Replacements in a nanobody against a DNA-binding response regulator

An isoleucine on a helix of the target stood out at this site, with several binder side chains gathered around it. The target was a DNA-binding response regulator from Thermodesulfobacteriota, possibly a single domain of it. All structures and changes in binding described here were computed, and none was measured.

Target sequence: MIRIIIVDDHPIFRMGMKELLNQERDFSVCGLAEDIAGARIALAKHKPDVALVDISLSKENGLDLVKEIASHHKNIAVLVLSLHDESVWAERAIRAGAKGYVMKKQASASVITAVRNIMDGKIHLSPEIASILHDKLESGNN

Starting nanobody: QVQLQESGGGLVQAGGSLRLSCAASGSVSSFDYMGWYRQAPGKQREFVAISHLDDTFEAGSVKGRFTISRDNAKNTVYLQMNSLEPEDTAVYYCNVQNGDDRYWGQGTQVTVSA

In silico complex, binder last:
């Protein structure tokens, strides 16, 4: 059972993602949060395998939560969901410790695959951005 | 108590369209979430679409073909189904939700012939 929390301050997106993900027999959305404080409570309470984190939280920098999870909850894979353009924000998200990036407008079509990819140890990005970042990250990892 | 009245189901040929509607009434003054689910024979109930106020979310399997809309004044939710395929054949259920409380309609049959 892959246990998932969702951190997003948009009610429709939070509920829609929960309904979609819970259709998978091996997925369970075990917690919901609207902000970083709620996310910390959900992380401690549920100890999930995956955190879906909206980095466009209205009053907070969601990348701070991504960094916190990557540093203090190393067994939790972070998938970033965002209204922000992937070409601008995906590199920042991955460098903060995220394992993938999905634009919210595409999330209903791709989130299930994204979760499966990051649980398999892959980095989930759009093919265009994956190609660009692959070249950058390999150069930086000499 | 909440009462849901669904309508608009029927038989249609592949490529056709149907529009479902569901009127909600009851002891609550408003409904936070209104949506559509479907269940094909021998399968689990599947999420189709959900609405909250003016915001909408459609499952990826129907996005671009199905559109949820809502008339908040009438507490009515609609599902416009275009480009129907035989795989869309199912009983379609209206659902409303406030917090942890979920209410289901009796369902309306949609049958798409090849």
């Amino acid at each position: 059972m892959i246990r998932i929390i969702i951190v997003d301050d948009h009610p429709i997106f939070r509920m829609g993602m929960k309904e979609l993900l819970n259709q998978e027999r091996d997925f369970s959305v075990c917690g919901l949060a609207e902000d970083i404080a709620g996310a910390r409570i959900a992380l401690a309470k549920h100890k999930p395998d995956v955190a879906l984190v909206d980095i466009s939280l209205s009053k907070e920098n969601g990348l701070d939560l991504v960094k916190e999870i990557a540093s203090h909850h190393k067994n939790i894979a972070v998938l970033v969901l965002s209204l922000h353009d992937e070409s601008v924000w995906a590199e920042r998200a991955i460098r903060a410790g995220a394992k993938g990036y999905v634009m919210k407008k595409q999330a209903s079509a791709s989130v299930i695959t994204a979760v499966r990819n990051i649980m398999d140890g892959k980095i989930h990005l759009s093919p265009e951005i994956a190609s660009i970042l692959h070249d950058k990250l390999e150069s930086g990892n000499n | 108590q909440v009462q849901l009245q669904e309508s608009g189901g029927g038989l249609v040929q592949a490529g056709g369209s149907l529009r479902l509607s569901c009127a909600a009434s009851g002891s609550v003054s408003s409904f936070d979430y209104m949506g559509w689910y479907r269940q094909a024979p021998g399968k689990q109930r599947e999420f189709v679409a959900i609405s909250h106020l003016d915001d909408t979310f459609e499952a990826g399997s129907v996005k671009g073909r199905f559109t949820i809309s809502r008339d908040n004044a009438k507490n009515t939710v609609y599902l416009q189904m275009n480009s129907l395929e035989p795989e869309d054949t199912a009983v379609y259920y209206c659902n409303v939700q406030n917090g942890d409380d979920r209410y289901w309609g009796q369902g309306t049959q949609v049958t798409v012939s090849a």

That isoleucine, Ile12, shared a helical surface with the target's Pro11, Phe13, Met15, Gly16, Met17, Glu19, Leu20 and Gln23, near Lys105 and Ser108. Numbering ran sequentially along each chain and followed no antibody scheme. Each mutant was made from the parent sequence, meaning the best design up to that point.

Mutant 1. The binder's histidine 52, in CDR2, rested against the target's Pro11 and Ile12 and was changed to arginine. When this replacement was introduced, predicted binding improved, and it was carried forward. Arg52 kept Pro11 but left Ile12, as did the binder's Phe57, so the contacts did not explain the gain.

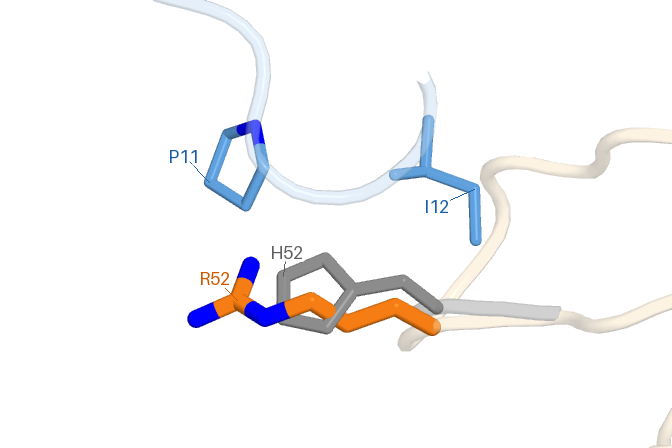
Histidine 52 to arginine near Pro11 and Ile12, with the old side chain gray, the new one orange and target residues blue. In every panel, a dashed line is a polar contact in that particular model; the text goes by what most predictions agree on, which may be fewer bonds.

Mutant 2. Arginine 52, lying against the target's Pro11, became tyrosine. In terms of predicted binding, this made the binder far inferior to the parent sequence, which was retained. Tyr52 reached both Pro11 and Ile12, so touching more of this nonpolar patch was apparently not enough.

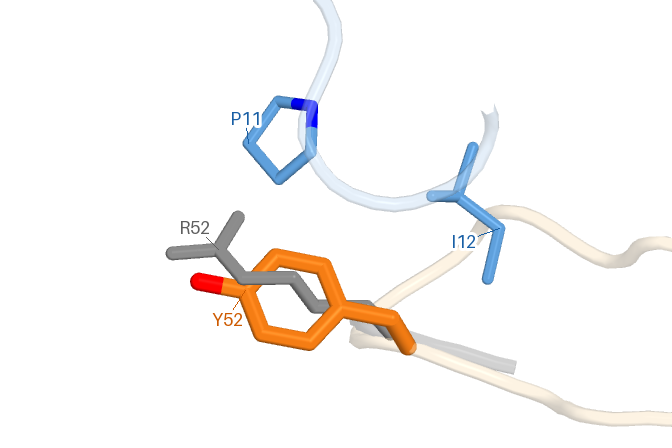
Arginine 52 to tyrosine, with the target's Pro11 and Ile12.

Mutant 3. Two CDR2 replacements were combined: arginine 52 to glycine, beside the target's Pro11, and glutamate 58 to aspartate, where the binder's backbone hydrogen-bonded to the target's Ser108. The pair appeared to impair modelled binding severely and was dropped. Gly52 only grazed Ile12, and Asp58 lost the hydrogen bond. A more flexible loop may have shifted, but neither replacement was isolated.

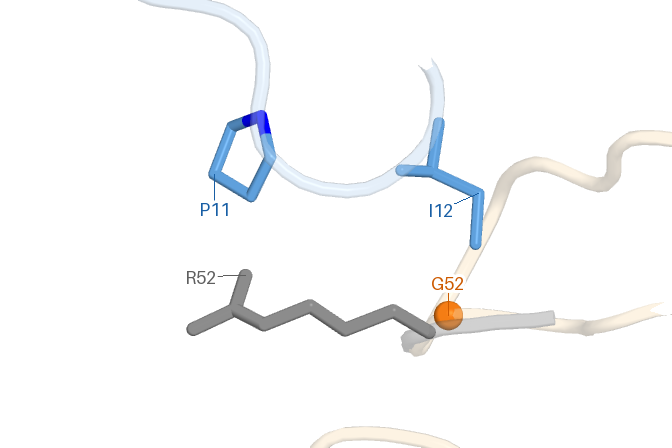
Arginine 52 to glycine, with the target's Pro11 and Ile12.

Mutant 4. Aspartate 55 in CDR2, which leaned on the target's Ile12, became methionine. The mutant's predicted grip loosened, and Asp55 stayed. Met55 still met Ile12, leaving no obvious cause, although a short polar residue may have suited the loop better.

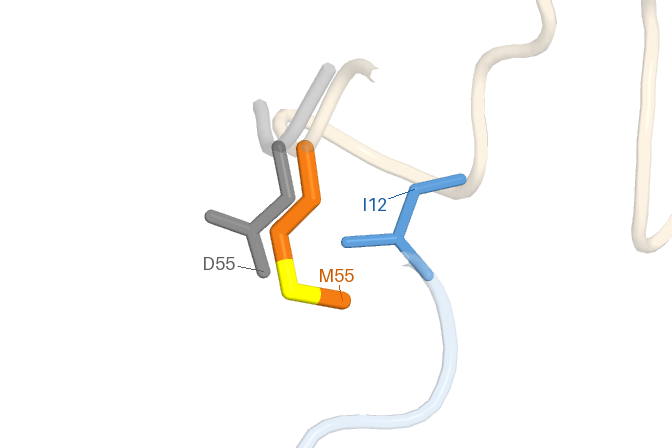
Aspartate 55 to methionine, with the target's Ile12.

Mutant 5. Serine 51 to phenylalanine was paired with arginine 52 to leucine in CDR2. The serine had brushed the target's Ile12, and the arginine had covered Pro11. With both introduced, predicted binding weakened greatly, and the parent sequence stood. The mutant had no reliable placement on the target, so added bulk and lost charge remained only possible causes.

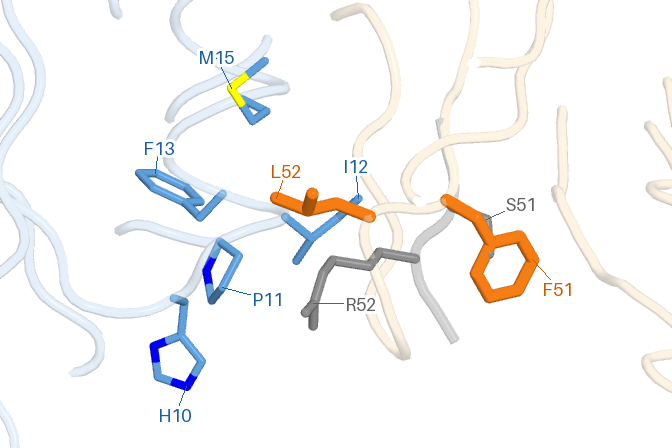
Arginine 52 to leucine and serine 51 to phenylalanine, laid onto the earlier design's pose by the target's His10, Pro11, Ile12, Phe13 and Met15.

Mutant 6. In CDR2, isoleucine 50 became leucine and phenylalanine 57 became tyrosine. Ile50 had contacted the target's Ile12, while Phe57 had spanned Phe13, Gly16, Met17 and Ser108. These replacements presumably made the binder far inferior in computed binding, and both were discarded. The binding arrangement was uncertain. Altered branching or an added hydroxyl might each have disturbed a close nonpolar fit.

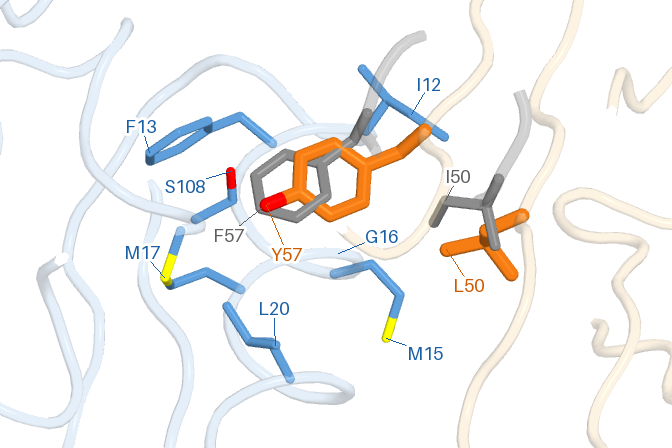
Phenylalanine 57 to tyrosine and isoleucine 50 to leucine, with the target's Ile12, Phe13, Met15, Gly16, Met17, Leu20 and Ser108.

Mutant 7. Isoleucine 50, against the target's Ile12, was changed to serine. This appeared to impair predicted binding heavily, so Ile50 remained. No dependable pose emerged. A small polar side chain probably could not supply the hydrophobic surface and shape of isoleucine.

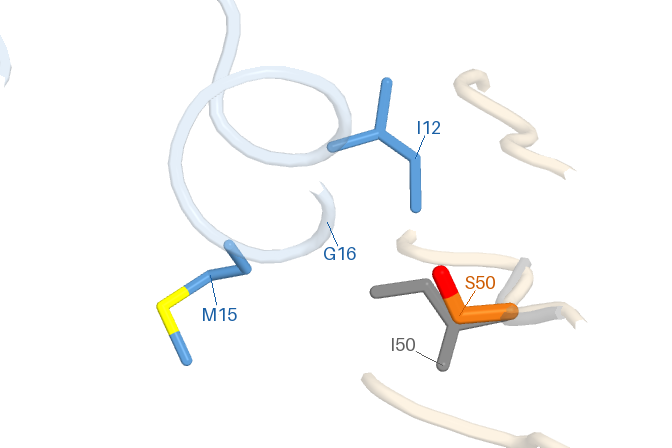
Isoleucine 50 to serine, laid onto the earlier design's pose by the target's Ile12, Met15 and Gly16.

Mutant 8. Phenylalanine 57, spread over the target's Phe13, Gly16, Met17 and Ser108, became leucine. The modelled grip slackened, and the parent sequence was kept. Leu57 held the helix contacts but no longer reached Ser108. Glycine leaves an open patch on a helix, which a flat ring likely covered better while also extending to the serine.

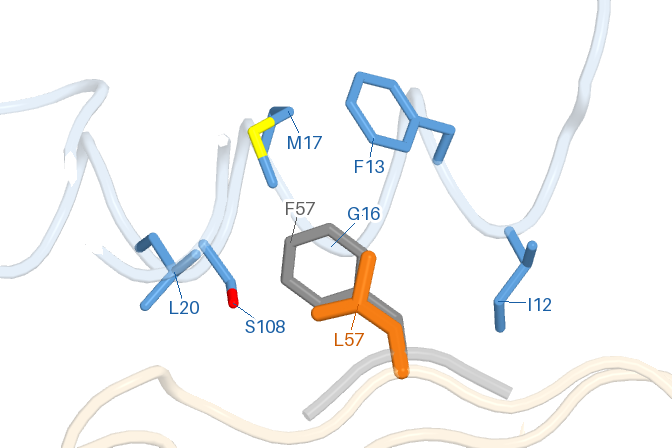
Phenylalanine 57 to leucine, with the target's Ile12, Phe13, Gly16, Met17, Leu20 and Ser108.

Mutant 9. Serine 30 to valine, at a CDR1 position without lasting target contact, accompanied glutamate 58 to tyrosine, at the backbone hydrogen bond to the target's Ser108. Once these were introduced, expected binding weakened, and neither was adopted. Val30 made no lasting contact either, and Tyr58 preserved the bond, so the interface offered no explanation.

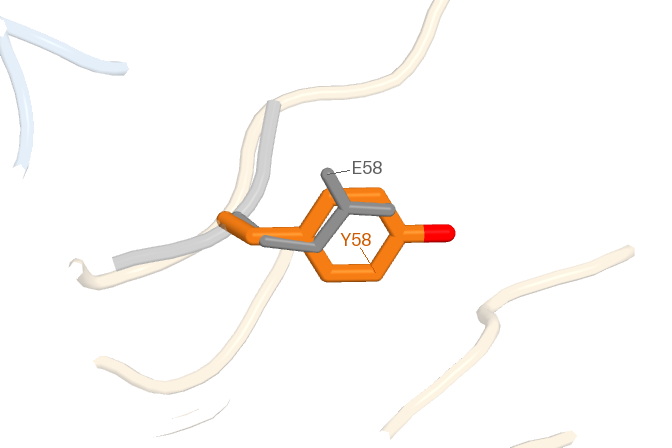
Glutamate 58 to tyrosine, with no target residue close enough to be drawn.

Mutant 10. Arginine 52 to glycine was combined with glutamate 58 to phenylalanine, at the contacts with the target's Pro11 and Ser108, respectively. For predicted binding, the mutant ranked far below the parent sequence and was set aside. Gly52 skimmed Ile12, and Phe58 lost the hydrogen bond. The resemblance to mutant 3 pointed toward the shared glycine, without isolating it.

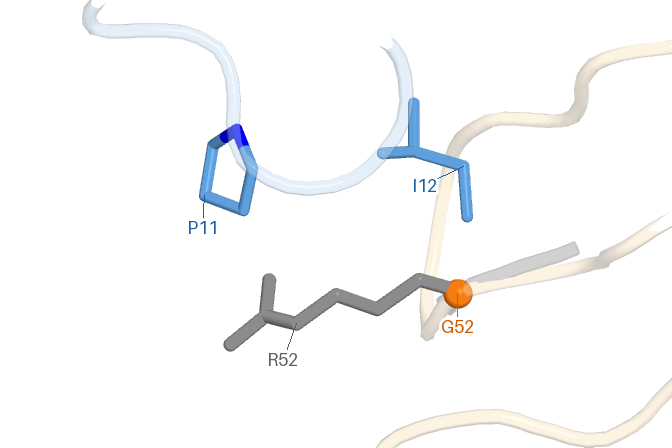
Arginine 52 to glycine in mutant 10, with the target's Pro11 and Ile12.

Mutant 11. Alanine 59 in CDR2, in faint contact with the target's Leu20 and Ser108, became asparagine. The replacement appeared to improve computed binding and entered the parent sequence. Asn59 additionally brushed Gln23. An amide may have suited this partly polar edge, though no new hydrogen bond was seen.

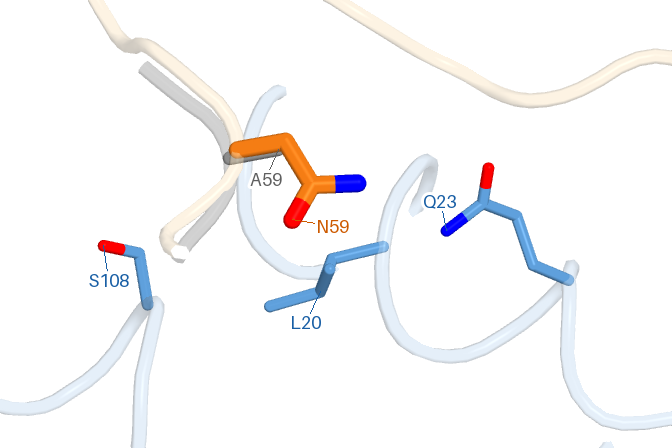
Alanine 59 to asparagine, with the target's Leu20, Gln23 and Ser108.

Mutant 12. Threonine 56 in CDR2, which grazed the target's Ile12, became lysine. The predicted grip loosened, and Thr56 was retained. Lys56 was similarly peripheral, and the binder's Phe57 even gained contact with Leu20, so the loss went unexplained.

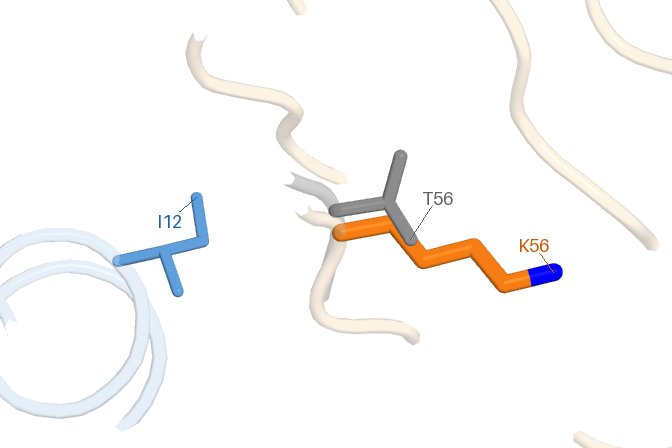
Threonine 56 to lysine, with the target's Ile12.

Mutant 13. Serine 51 to threonine in CDR2 came with glutamine 97 to phenylalanine in CDR3. The serine had lightly touched the target's Ile12, and the glutamine Met15 and Glu19. With these introduced, modelled binding strengthened, and both were carried forward. Thr51 remained marginal, Arg52 eased away from Pro11, and Phe97 settled against Met15 and Glu19. Aromatic rings pair well with methionine, making Phe97 a plausible contributor, but it was not tested alone.

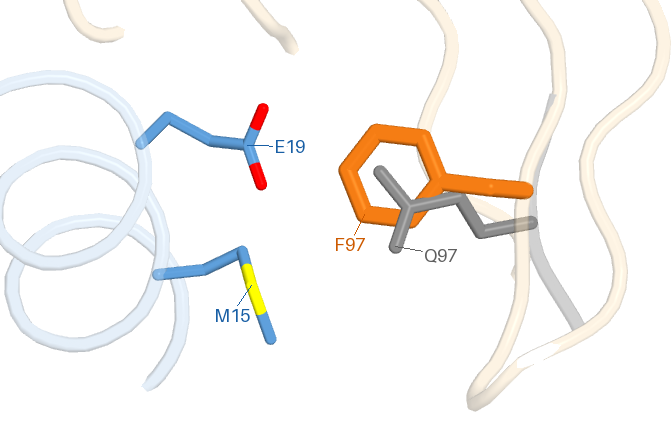
Glutamine 97 to phenylalanine, with the target's Met15 and Glu19.

Mutant 14. Threonine 51 became asparagine and aspartate 55 became tryptophan. Thr51 had skimmed the target's Ile12, and Asp55 by then lay against both His10 and Ile12. In predicted binding the mutant was inferior to the parent sequence, which stayed unchanged. Asn51 still skimmed Ile12, while Trp55 kept Ile12 but lost His10. Together with mutant 4, this hinted that large nonpolar residues did not suit position 55.

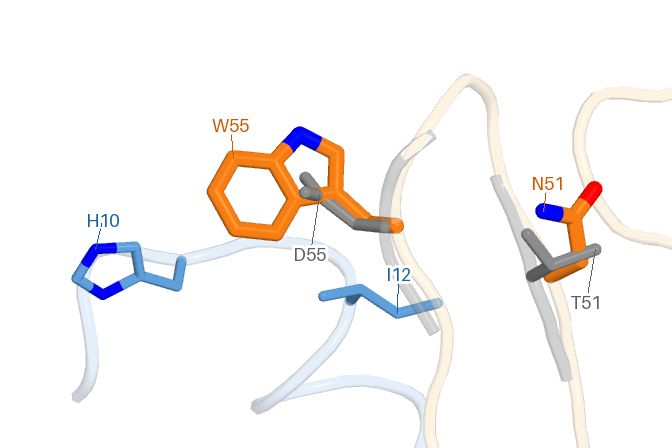
Aspartate 55 to tryptophan and threonine 51 to asparagine, with the target's His10 and Ile12.

Mutant 15. Tyrosine 33 to leucine in CDR1 was paired with asparagine 59 to glutamine. Tyr33 had hydrogen-bonded to the backbone of the target's Pro11 and rested on Ile12 and Met15, while Asn59 had brushed Leu20, Gln23 and Ser108. The pair appeared to impair expected binding sharply and was rejected. Leu33 retained only Met15, Gln59 lost Gln23, and the binder's Phe97 left Met15. Losing the tyrosine's ring and hydroxyl was a likely cause, though a share from Gln59 could not be excluded.

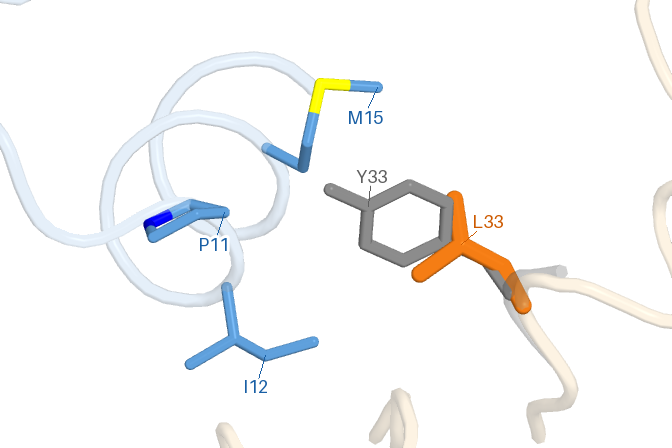
Tyrosine 33 to leucine, with the target's Pro11, Ile12 and Met15.

Mutant 16. Arginine 52, now only glancing off the target's Pro11 and Ile12, became methionine. The computed grip loosened greatly, and Arg52 was kept. The mutant could not be placed with confidence. Methionine is also long and flexible, so arginine's charged end may have mattered, although no partner for it was identified.

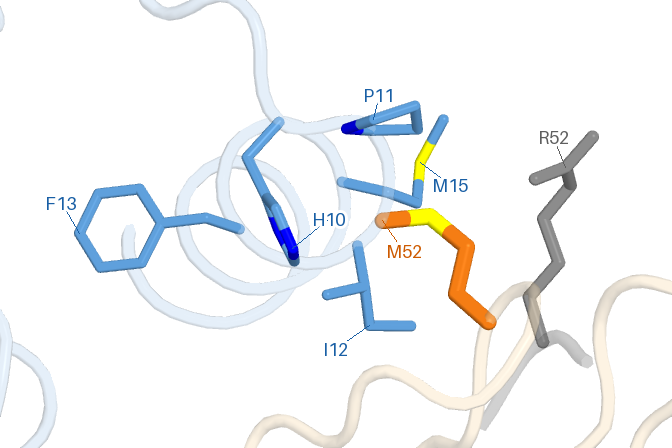
Arginine 52 to methionine, laid onto the earlier design's pose by the target's His10, Pro11, Ile12, Phe13 and Met15.

The best design was mutant 13, carrying Thr51, Arg52, Asn59 and Phe97. It was predicted to bind far better than the starting nanobody, with a confidently modelled interface.

Final sequence: QVQLQESGGGLVQAGGSLRLSCAASGSVSSFDYMGWYRQAPGKQREFVAITRLDDTFENGSVKGRFTISRDNAKNTVYLQMNSLEPEDTAVYYCNVFNGDDRYWGQGTQVTVSA

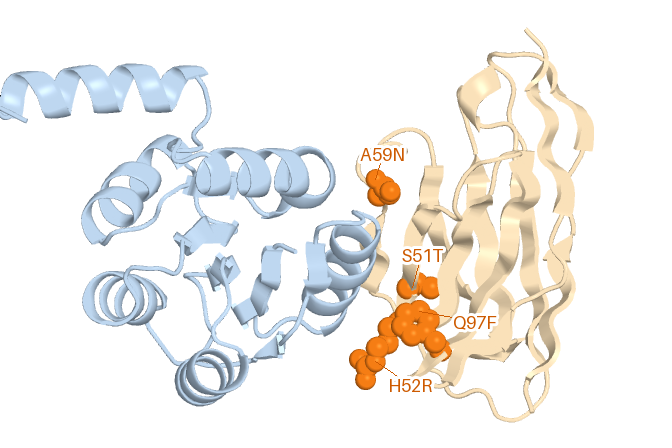
The final complex, with the target pale blue, the binder pale orange and side chains differing from the start as orange spheres.

Overall, the predictions favored closely fitted hydrophobic side chains over the target's helix. These were the binder's Ile50 on Ile12, Met15 and Gly16, and the ring of Phe57 across Phe13, Gly16, Met17 and Ser108. Less certainly, they favored Tyr33, with its hydroxyl available to the Pro11 backbone, and Phe97 against Met15 and Glu19. At the margins they preferred arginine at 52, aspartate at 55, threonine at 56 and asparagine at 59.

Other contacts persisted without being varied. The binder's Tyr37 hydrogen-bonded to Glu19, Arg102 formed a salt bridge with it, Phe47 covered Glu19, Leu20 and Gln23, and Lys63 bonded to the Lys105 backbone. The binder's backbone at Gly60 held Ser108, as it did at Glu58.

The predictions argued against shrinking positions 50 or 57, replacing Arg52 with an uncharged residue, or putting large nonpolar side chains at 55. Extra contact with this target did not by itself mean better predicted binding.